The target is human mitochondrial thymidine kinase 2: VQRRAWPPDKEQEKEKKSVICVEGNIASGKTTCLEFFSNATDVEVLTEPVSKWRNVRGHNPLGLMYHDASRWGLTLQTYVQLTMLDRHTRPQVSSVRLMERSIHSARYIFVENLYRSGKMPEVDYVVLSEWFDWILRNMDVSVDLIVYLRTNPETCYQRLKKRCREEEKVIPLEYLEAIHHLHEEWLIKGSLFPMAAPVLVIEADHHMERMLELFEQNRDRILTPENRKHCP

The starting design is a 65-residue minibinder: DDDDDDITDDDIRAFLASDDGDVDEMMFEAGMAFMSGFMSPERYKRYMRYLERFERRIAEYRRRQ

In silico complex, binder last:
């Protein structure tokens, strides 16, 4: 047979696999959100691989930065992109993958912040951006839904302060404000970078009981985004 | 040089009860704050040392459970 006849063009009922990313500032409730949905049927949770960013075959870029922060920014961010790419592209067994953040936020939030702060040389920023653009064109890093845990920077600051009683040992509010502004530009305004996916905004300034209620109210939207009706 | 606060089991329990009790994430974000110029080298060094002690104490606490 020169060519096999194809089976009828009935769309194979392919169980759609979904990738959902939970985005937000530190202490916005991402861990609580992931834990809440980890009990759902056929859901796998991928947390940010932060321990890998502290230990690259025995090397710790965070420790090296103390001596020369500008020297190591590209090094750290290149590795962050690699590890996040791995989480996007590894085989998915469960029908739903919930990820803590994404390769998109690695670029749009953290690389961007370093550049805007004046601490990343322009050539490094451009090279990282070129790699990110190549990845977007050539690899499957698609996201079906972004869940944005929208919190005021002051709320994040107070949550961090409660974890450590020493005020001088808390991540500065000004940093949290800078990170918040980048999330707002990306996920609310949509003015600078593509959102990469539909965005479900959850107001996350609430105590835990209310947050769990909000997660339950949005369960179907989060876990079955392809069947979701239009969200206002 | 560093002020050693006693890190008690109550401190560990409070940390683990928080929504984002992840020392790794706090260390990373502190690094990003330092790299971005929001934290002095001295403050960054003290904070990272404190977090490393906290991480060890959490590990010890969990081994006792």
């Amino acid at each position: 047979v020169q060519r096999r006849a194809w089976p009828p063009d009935k769309e194979q009922e392919k169980e759609k696999k979904s990738v959902i990313c939970v985005e937000g500032n530190i202490a916005s409730g991402k861990t609580t959100c992931l834990e809440f949905f980890s009990n759902a049927t056929d859901v796998e949770v991928l947390t940010e691989p932060v321990s890998k960013w502290r230990n690259v075959r025995g090397h710790n870029p965070l420790g090296l930065m103390y001596h020369d922060a500008s020297r190591w920014g590209l090094t750290l961010q290149t590795y962050v992109q690699l590890t996040m790419l791995d989480r996007h592209t590894r085989p998915q067994v469960s029908s739903v993958r919930l990820m803590e953040r994404s390769i998109h936020s690695a670029r749009y939030i953290f690389v961007e912040n370093l550049y805007r702060s004046g601490k990343m040389p322009e050539v490094d920023y451009v090279v990282l951006s070129e790699w990110f653009d190549w990845i977007l064109r050539n690899m499957d890093v698609s996201v079906d839904l972004i869940v944005y845990l929208r919190t005021n920077p002051e709320t994040c600051y107070q949550r961090l302060k409660k974890r450590c009683r020493e005020e001088e040992k808390v991540i500065p509010l000004e940093y949290l404000e800078a990170i918040h502004h980048l999330h707002e530009e990306w996920l609310i305004k949509g003015s600078l970078f593509p959102m990469a996916a539909p965005v479900l905004v959850i107001e996350a300034d609430h105590h835990m009981e209310r947050m769990l209620e909000l997660f339950e109210q949005n369960r179907d939207r989060i876990l079955t985004p392809e069947n979701r009706k239009h969200c206002p | 040089d560093d002020d050693d606060d006693d890190i008690t089991d109550d401190d560990i329990r409070a940390f683990l009860a928080s929504d984002d009790g992840d020392v790794d994430e706090m260390m990373f974000e502190a690094g990003m704050a330092f790299m971005s110029g929001f934290m002095s080298p001295e403050r960054y060094k003290r904070y990272m040392r404190y977090l490393e002690r906290f991480e060890r104490r959490i590990a010890e606490y969990r081994r006792r459970q």

The binder's second helix lies in a site combining oily target residues (Trp53, Met65, Phe110, Leu114, Tyr175) with charged ones (Lys30, Arg54, Arg101). The loop before that helix meets the target near Gly29, while the third helix reaches target Tyr66 and the loop around Lys169. All structures and binding outcomes here come from computation, and none has been measured. Each round mutates the parent, meaning the best binder so far.

Round 1 makes Asp6→Glu/Asp24→Trp/Gly31→Tyr. Asp6 grazes target Arg165, Asp24 touches target Val50 and forms a salt bridge with Arg54, and Gly31 brushes target Leu62 and Met65. What is your verdict: tighter, looser or the same?

Looser, by prediction, so the parent stays. Trp24 rests on target Val50, Ser51 and Arg54, while Tyr31 reaches target Pro61, Leu62 and Leu76. The lost salt bridge or the added bulk may be responsible.

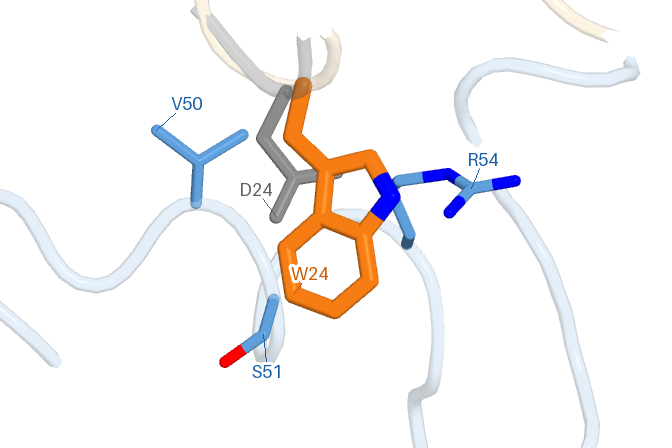
Asp24→Trp beside target Val50, Ser51 and Arg54, with the old side chain gray, the new one orange and target residues blue. Each close-up shows one of several predicted models, with close polar atoms joined by dashes; the description keeps to bonds found in a majority of the models.

Round 2 tries Asp20→Trp. This loop aspartate touches target Gly29, hydrogen-bonds to Thr31 and pairs with Arg163. How does the mutation alter recognition of the target?

Predicted recognition improves, and this becomes the parent. Trp20 spreads across target Ala27, Gly29, Arg159, Met208 and Met211. In this setting, broad packing apparently more than repays the lost polar bonds.

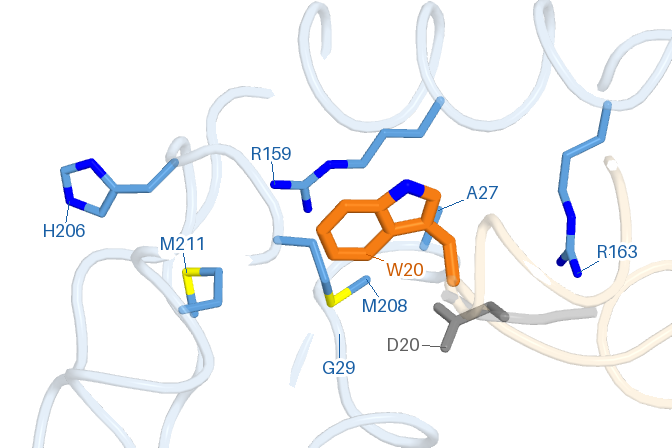
Asp20→Trp among target Ala27, Gly29, Arg159, Met208 and Met211.

Round 3 combines Asp11→Met/Trp20→Asp/Ala30→Gly. Asp11 pairs with target Arg165, Trp20 covers the patch just described, and Ala30 grazes target Ile171. Does binding go down?

No, it is predicted to stay about level, and the parent is kept. Met11 and Gly30 make only faint contact, but Asp20 hydrogen-bonds to the target backbone from Ala27 to Thr31, which may offset the missing ring.

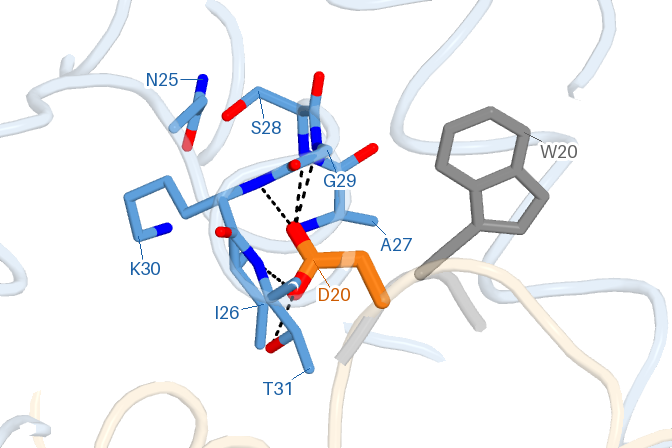
Trp20→Asp beside the target stretch from Asn25 to Thr31.

Round 4 brings Ile12→Val/Asp19→Gly/Phe38→Tyr. Ile12 has no lasting contact, Asp19 bonds through its backbone to target Thr32 near Glu35, and Phe38 leans on target Glu174 and Tyr175. Is binding tighter, looser or the same?

Slightly tighter in the model, and all three mutations carry forward. Val12 makes no steady contact, and Tyr38 keeps the same partners. Gly19 retains the backbone bond without a negative charge near target Glu35, a plausible benefit that is not tested alone.

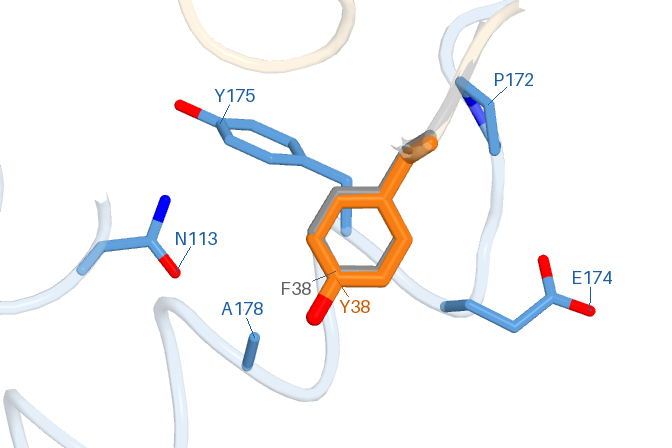
Phe38→Tyr near target Glu174, Tyr175 and Ala178.

Round 5 makes Tyr38→Phe, removing the hydroxyl from the ring that lies on target Glu174 and Tyr175. What happens to recognition?

Computed recognition is essentially unchanged, so Tyr38 stays. Phe38 touches the same target residues plus Ala178, suggesting that the hydroxyl matters little.

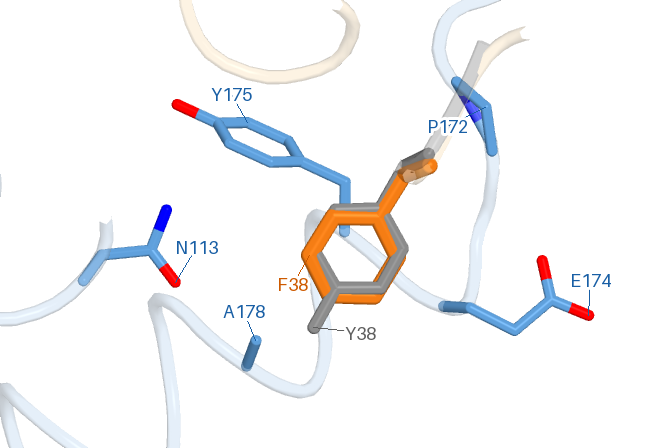
Tyr38→Phe near target Glu174, Tyr175 and Ala178.

Round 6 alters the second helix with Glu25→Gln/Phe28→Val/Gly31→Ile. Glu25 pairs with target Lys30 and Arg101, close to the acidic Glu48 and Glu100. Phe28 contacts target Trp53 and Phe110, and Gly31 skims target Leu62 and Met65. Does binding drop?

Yes, predicted binding drops, and the parent stands. Gln25 hydrogen-bonds to target Glu48 and Glu100 but forms no salt bridges. Val28 touches target Val50 and Trp53 without reaching Phe110, and Ile31 meets target Leu62. Lost charge pairing and a shorter reach are both plausible causes.

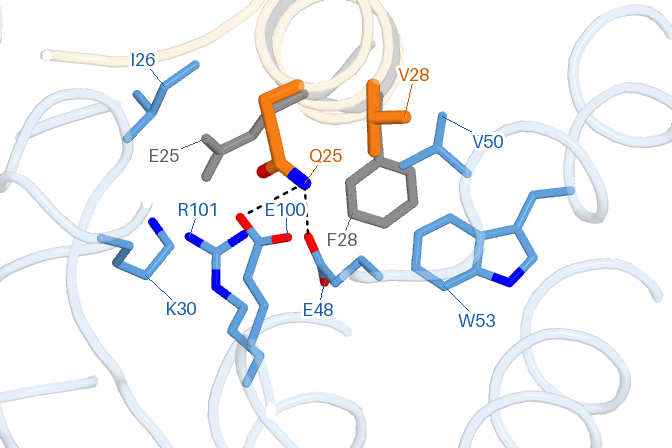
Glu25→Gln/Phe28→Val among target Lys30, Glu48, Trp53, Glu100 and Arg101.

Round 7 makes Asp24→Glu/Phe34→His in the same helix. Asp24 touches target Val50 and pairs with Arg54, while Phe34 rests on target Met65. Would you call it tighter, looser or the same?

Slightly tighter, as computed, giving a new parent. Glu24 keeps the salt bridge and bonds to the backbone of target Ser51. His34 bonds to the backbone of target Met65 and touches Ala69. Either new hydrogen bond could account for the small gain.

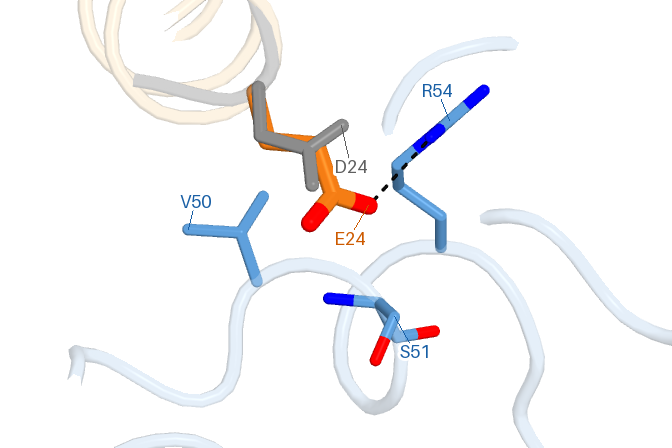
Asp24→Glu beside target Val50, Ser51 and Arg54.

Round 8 tries Trp20→Asp/Met35→Glu/Tyr38→Phe. Trp20 covers target Ala27 to Gly29, Arg159 and Met208. Met35 nestles among target Met65, Ala69, Gly73, Leu76 and Leu114, and Tyr38 lies on target Glu174 and Tyr175. How does recognition respond?

It worsens in the prediction, and the parent remains. Asp20 pairs with target Arg159, Phe38 keeps its neighbours, and Glu35 bonds to the backbone of target Gly73 but loses Leu76. Burying a charge in an oily pocket is the likeliest cost.

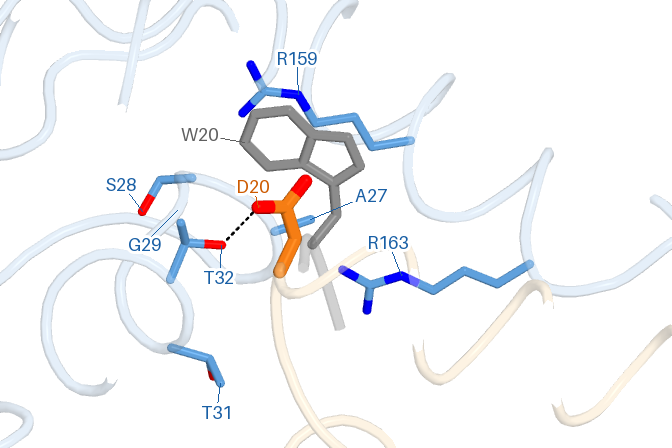
Trp20→Asp near target Ala27, Thr32, Arg159 and Arg163.

Round 9 introduces Gly19→His/Met32→Phe/Lys45→Thr. Gly19 bonds to target Thr32, Met32 fits against target Phe110, Leu114 and Tyr175, and Lys45 lies along target Tyr66. Does binding weaken?

Yes, it is predicted to weaken greatly, so nothing is kept. His19 preserves the backbone bond, Thr45 loses steady contact, and Phe32 adds target Met65 and Asn113. A rigid ring may fit poorly where flexible methionine sat, although no single mutation can be blamed.

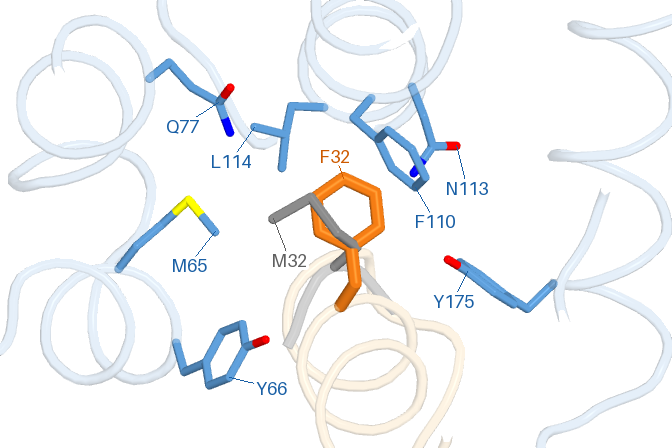
Met32→Phe among target Met65, Phe110, Asn113, Leu114 and Tyr175.

Round 10 makes Met39→Trp/Arg43→Tyr/Tyr50→Asp. Met39 touches target Ile171 and Pro172, Arg43 hydrogen-bonds to the backbone of target Glu167, Glu168 and Val170, and Tyr50 rests on target Lys169. Tighter, looser or the same?

Far looser, the model predicts, and the parent holds. Trp39 gains a bond to target Val170, and Asp50 pairs with target Lys169, but Tyr43 merely leans on target Glu168. Losing arginine's hydrogen bonds to this loop may outweigh the gains.

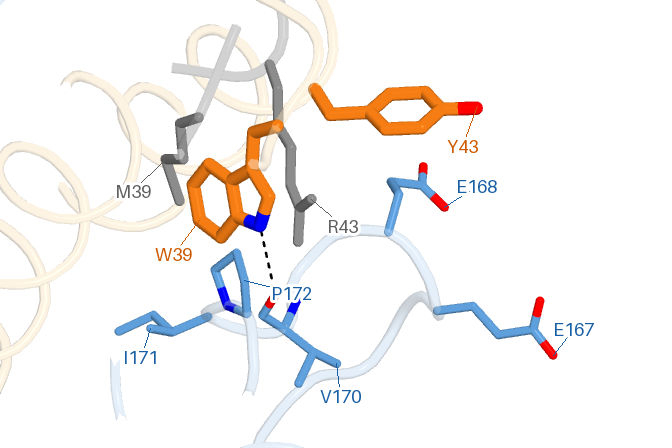
Met39→Trp/Arg43→Tyr against target Glu167, Glu168, Val170, Ile171 and Pro172.

Round 11 tests Trp20→Asp alone, taking the ring off target Ala27 to Gly29, Arg159 and Met208. How does this affect recognition?

Predicted recognition is about the same, and Trp20 stays. Asp20 makes a backbone bond with target Ala27 and a salt bridge with Arg159, which may substitute for the packing. Tryptophan's earlier advantage therefore seems to depend on the surrounding sequence.

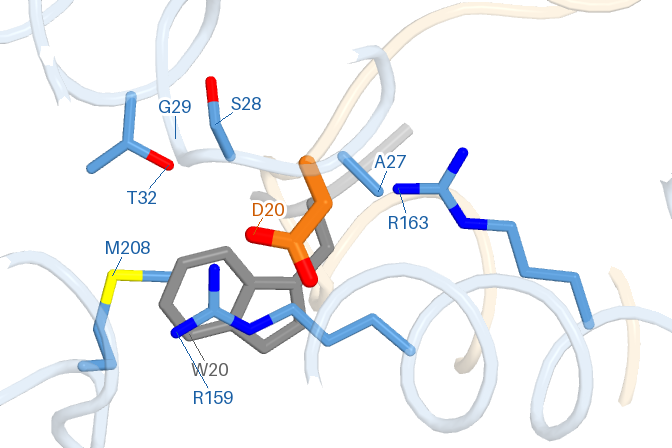
Trp20→Asp near target Ala27, Arg159 and Met208.

Round 12 makes Met48→Tyr in the third helix, where methionine touches target Leu62 and Tyr66. Does binding fall?

No, computed binding stays about level, and the parent is retained. Tyr48 keeps both contacts and hydrogen-bonds to target Arg54 and Asn60. Such bonds may only replace ones these groups would otherwise make with water.

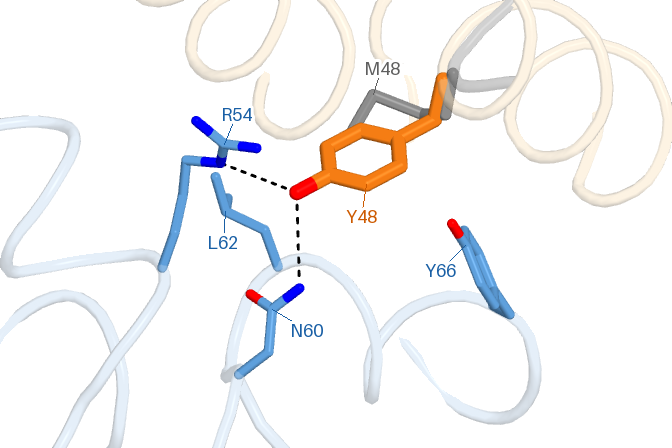
Met48→Tyr among target Arg54, Asn60, Leu62 and Tyr66.

Round 13 combines Gly19→Asp/Glu24→Asp/Tyr44→Phe. Gly19 bonds to target Thr32, and Glu24 engages target Val50, Ser51 and Arg54. Tyr44 bonds to the backbone of target Leu62 while touching Met65 and Tyr66. Your verdict: tighter, looser or the same?

Looser, by prediction, so the parent stays. Asp19 puts a like charge near target Glu35, Asp24 falls short of target Ser51, and Phe44 keeps only target Tyr66. Each could contribute.

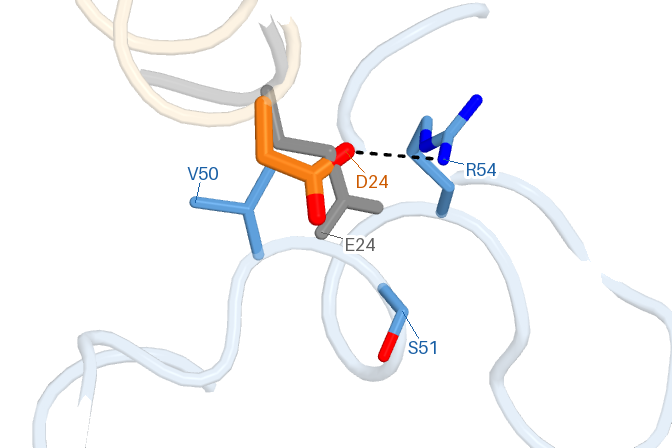
Glu24→Asp beside target Val50, Ser51 and Arg54.

Round 14 tries Ala14→Glu/Trp20→Asp. Ala14, in the first helix, has no stable contact, while Trp20 spans its patch from target Ala27 to Met208. How does recognition change?

Hardly at all in the model, and neither mutation is kept. Glu14 bonds through its backbone to target Arg163, and Asp20 pairs with that same arginine, perhaps compensating for the ring.

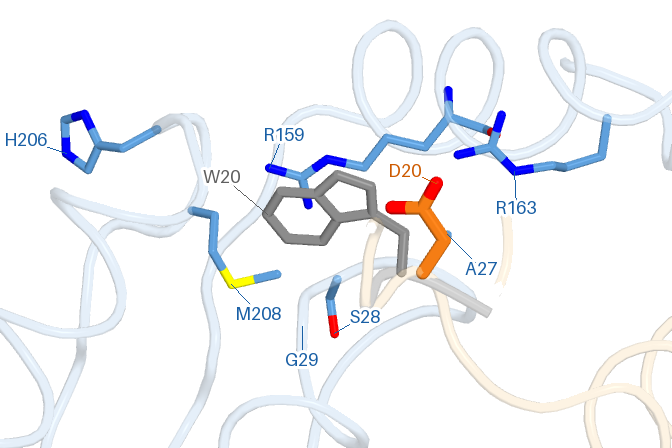
Trp20→Asp near target Ala27, Arg159 and Arg163.

Round 15 brings Trp20→Asp/Ser36→Gly/Lys45→Arg. Trp20 occupies the same patch, Ser36 hydrogen-bonds to target Asn113, and Lys45 touches target Tyr66. Does binding go down?

No, it is expected to stay roughly level, leaving the parent in place. Asp20 touches target Ala27 and Arg159, and Arg45 still lies on target Tyr66. Gly36 gives up serine's hydrogen bond, which appears dispensable in this combination.

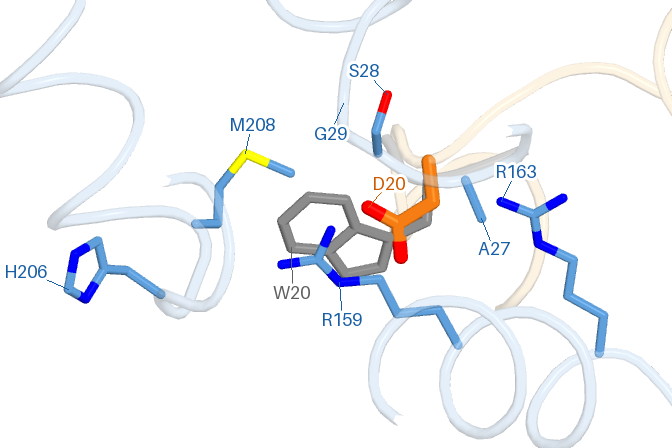
Trp20→Asp beside target Ala27, Arg159, Arg163 and Met208.

Round 16 makes Phe28→Ile, where the ring sits against target Val50, Trp53 and Phe110. Is the result tighter, looser or the same?

Predicted binding is far looser, so Phe28 stays. Ile28 touches only target Val50, and binder Glu25 loses its salt bridge to target Arg101. Oiliness alone seems insufficient: the ring probably fills an aromatic pocket and helps seat the helix.

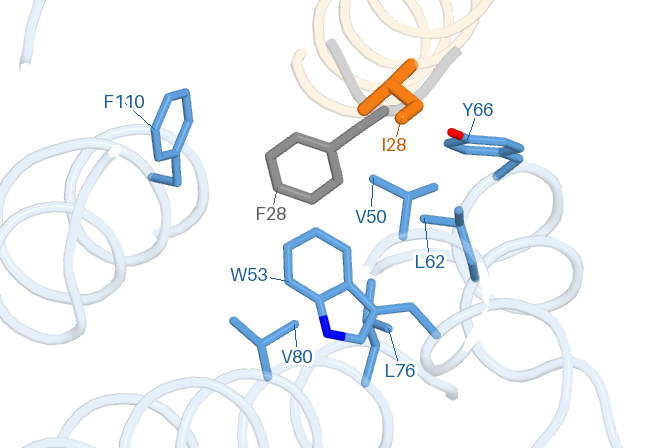
Phe28→Ile among target Val50, Trp53 and Phe110.

Round 17 combines Asp11→Glu/Trp20→Asp/Tyr44→Phe. Asp11 has no steady partner in this parent, Trp20 covers its usual patch, and Tyr44 engages target Leu62, Met65 and Tyr66. What becomes of recognition?

Modelled recognition worsens, and the parent is kept. Glu11 pairs with target Arg165, Asp20 touches target Ala27 and Arg159, and Phe44 again retains only target Tyr66. Both variants with Phe44 fare worse, which points to the hydroxyl's bond without isolating it.

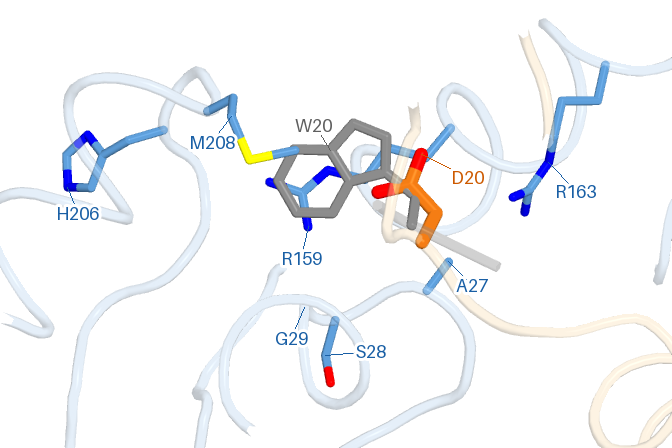
Trp20→Asp near target Ala27, Gly29 and Arg159.

Round 18 makes Glu24→Phe/Met35→Lys/Tyr47→Asn. Glu24 bonds to target Ser51 and Arg54, Met35 fills the pocket by target Leu76 and Leu114, and Tyr47 lies on target Lys169 and Ile171. Does binding decline?

Yes, sharply in the prediction, and the parent stands. Phe24 cannot form the salt bridge, Lys35 loses target Gly73 and Leu76, and Asn47 trades target Ile171 for a bond to Glu168. Removing a paired charge while placing another in an oily pocket probably contributes.

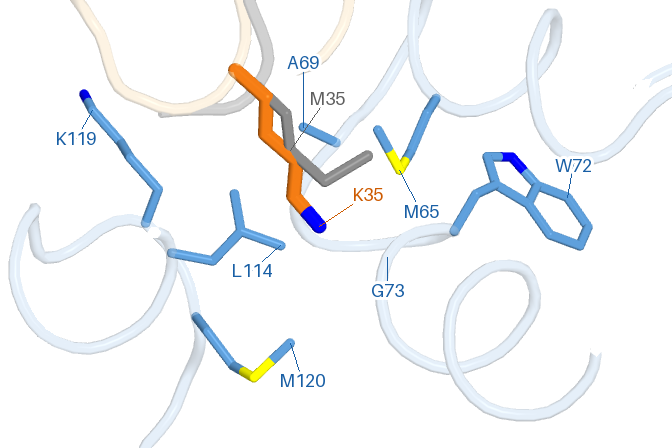
Met35→Lys among target Met65, Ala69, Gly73 and Leu114.

The best design comes from round 7 and is predicted to bind far better than the start. It carries Ile12→Val/Asp19→Gly/Asp20→Trp/Asp24→Glu/Phe34→His/Phe38→Tyr: DDDDDDITDDDVRAFLASGWGDVEEMMFEAGMAHMSGYMSPERYKRYMRYLERFERRIAEYRRRQ

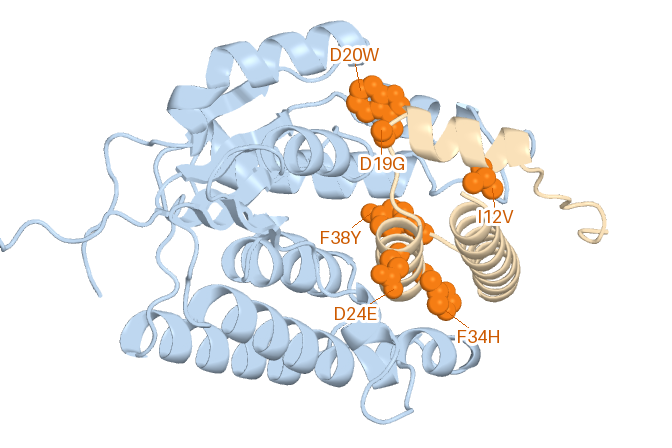
The final complex, with the target pale blue, the binder pale orange and side chains that differ from the start as orange spheres.

The predictions favor a binder whose second helix matches both the oily and the charged parts of the site. The clearest case is aromatic Phe28, against target Trp53 and Phe110. Combined mutations also support flexible methionines at 32 and 35, Glu24 facing target Arg54, and Glu25 facing target Lys30 and Arg101. In the third helix they support Arg43 and Tyr44, which hydrogen-bond to the target backbone. Binder Glu29 meets target Arg101 and Tyr175 but is never varied.

Binder position 20 accepts tryptophan or, in the later parents, aspartate. Position 38 takes phenylalanine or tyrosine, and 48 takes methionine or tyrosine. The predictions argue against smaller branched residues at 28 and, less certainly, against a charge at 35, bulk at 31, rings at 24 or 32, an acid at 19 and removal of the hydroxyl at 44.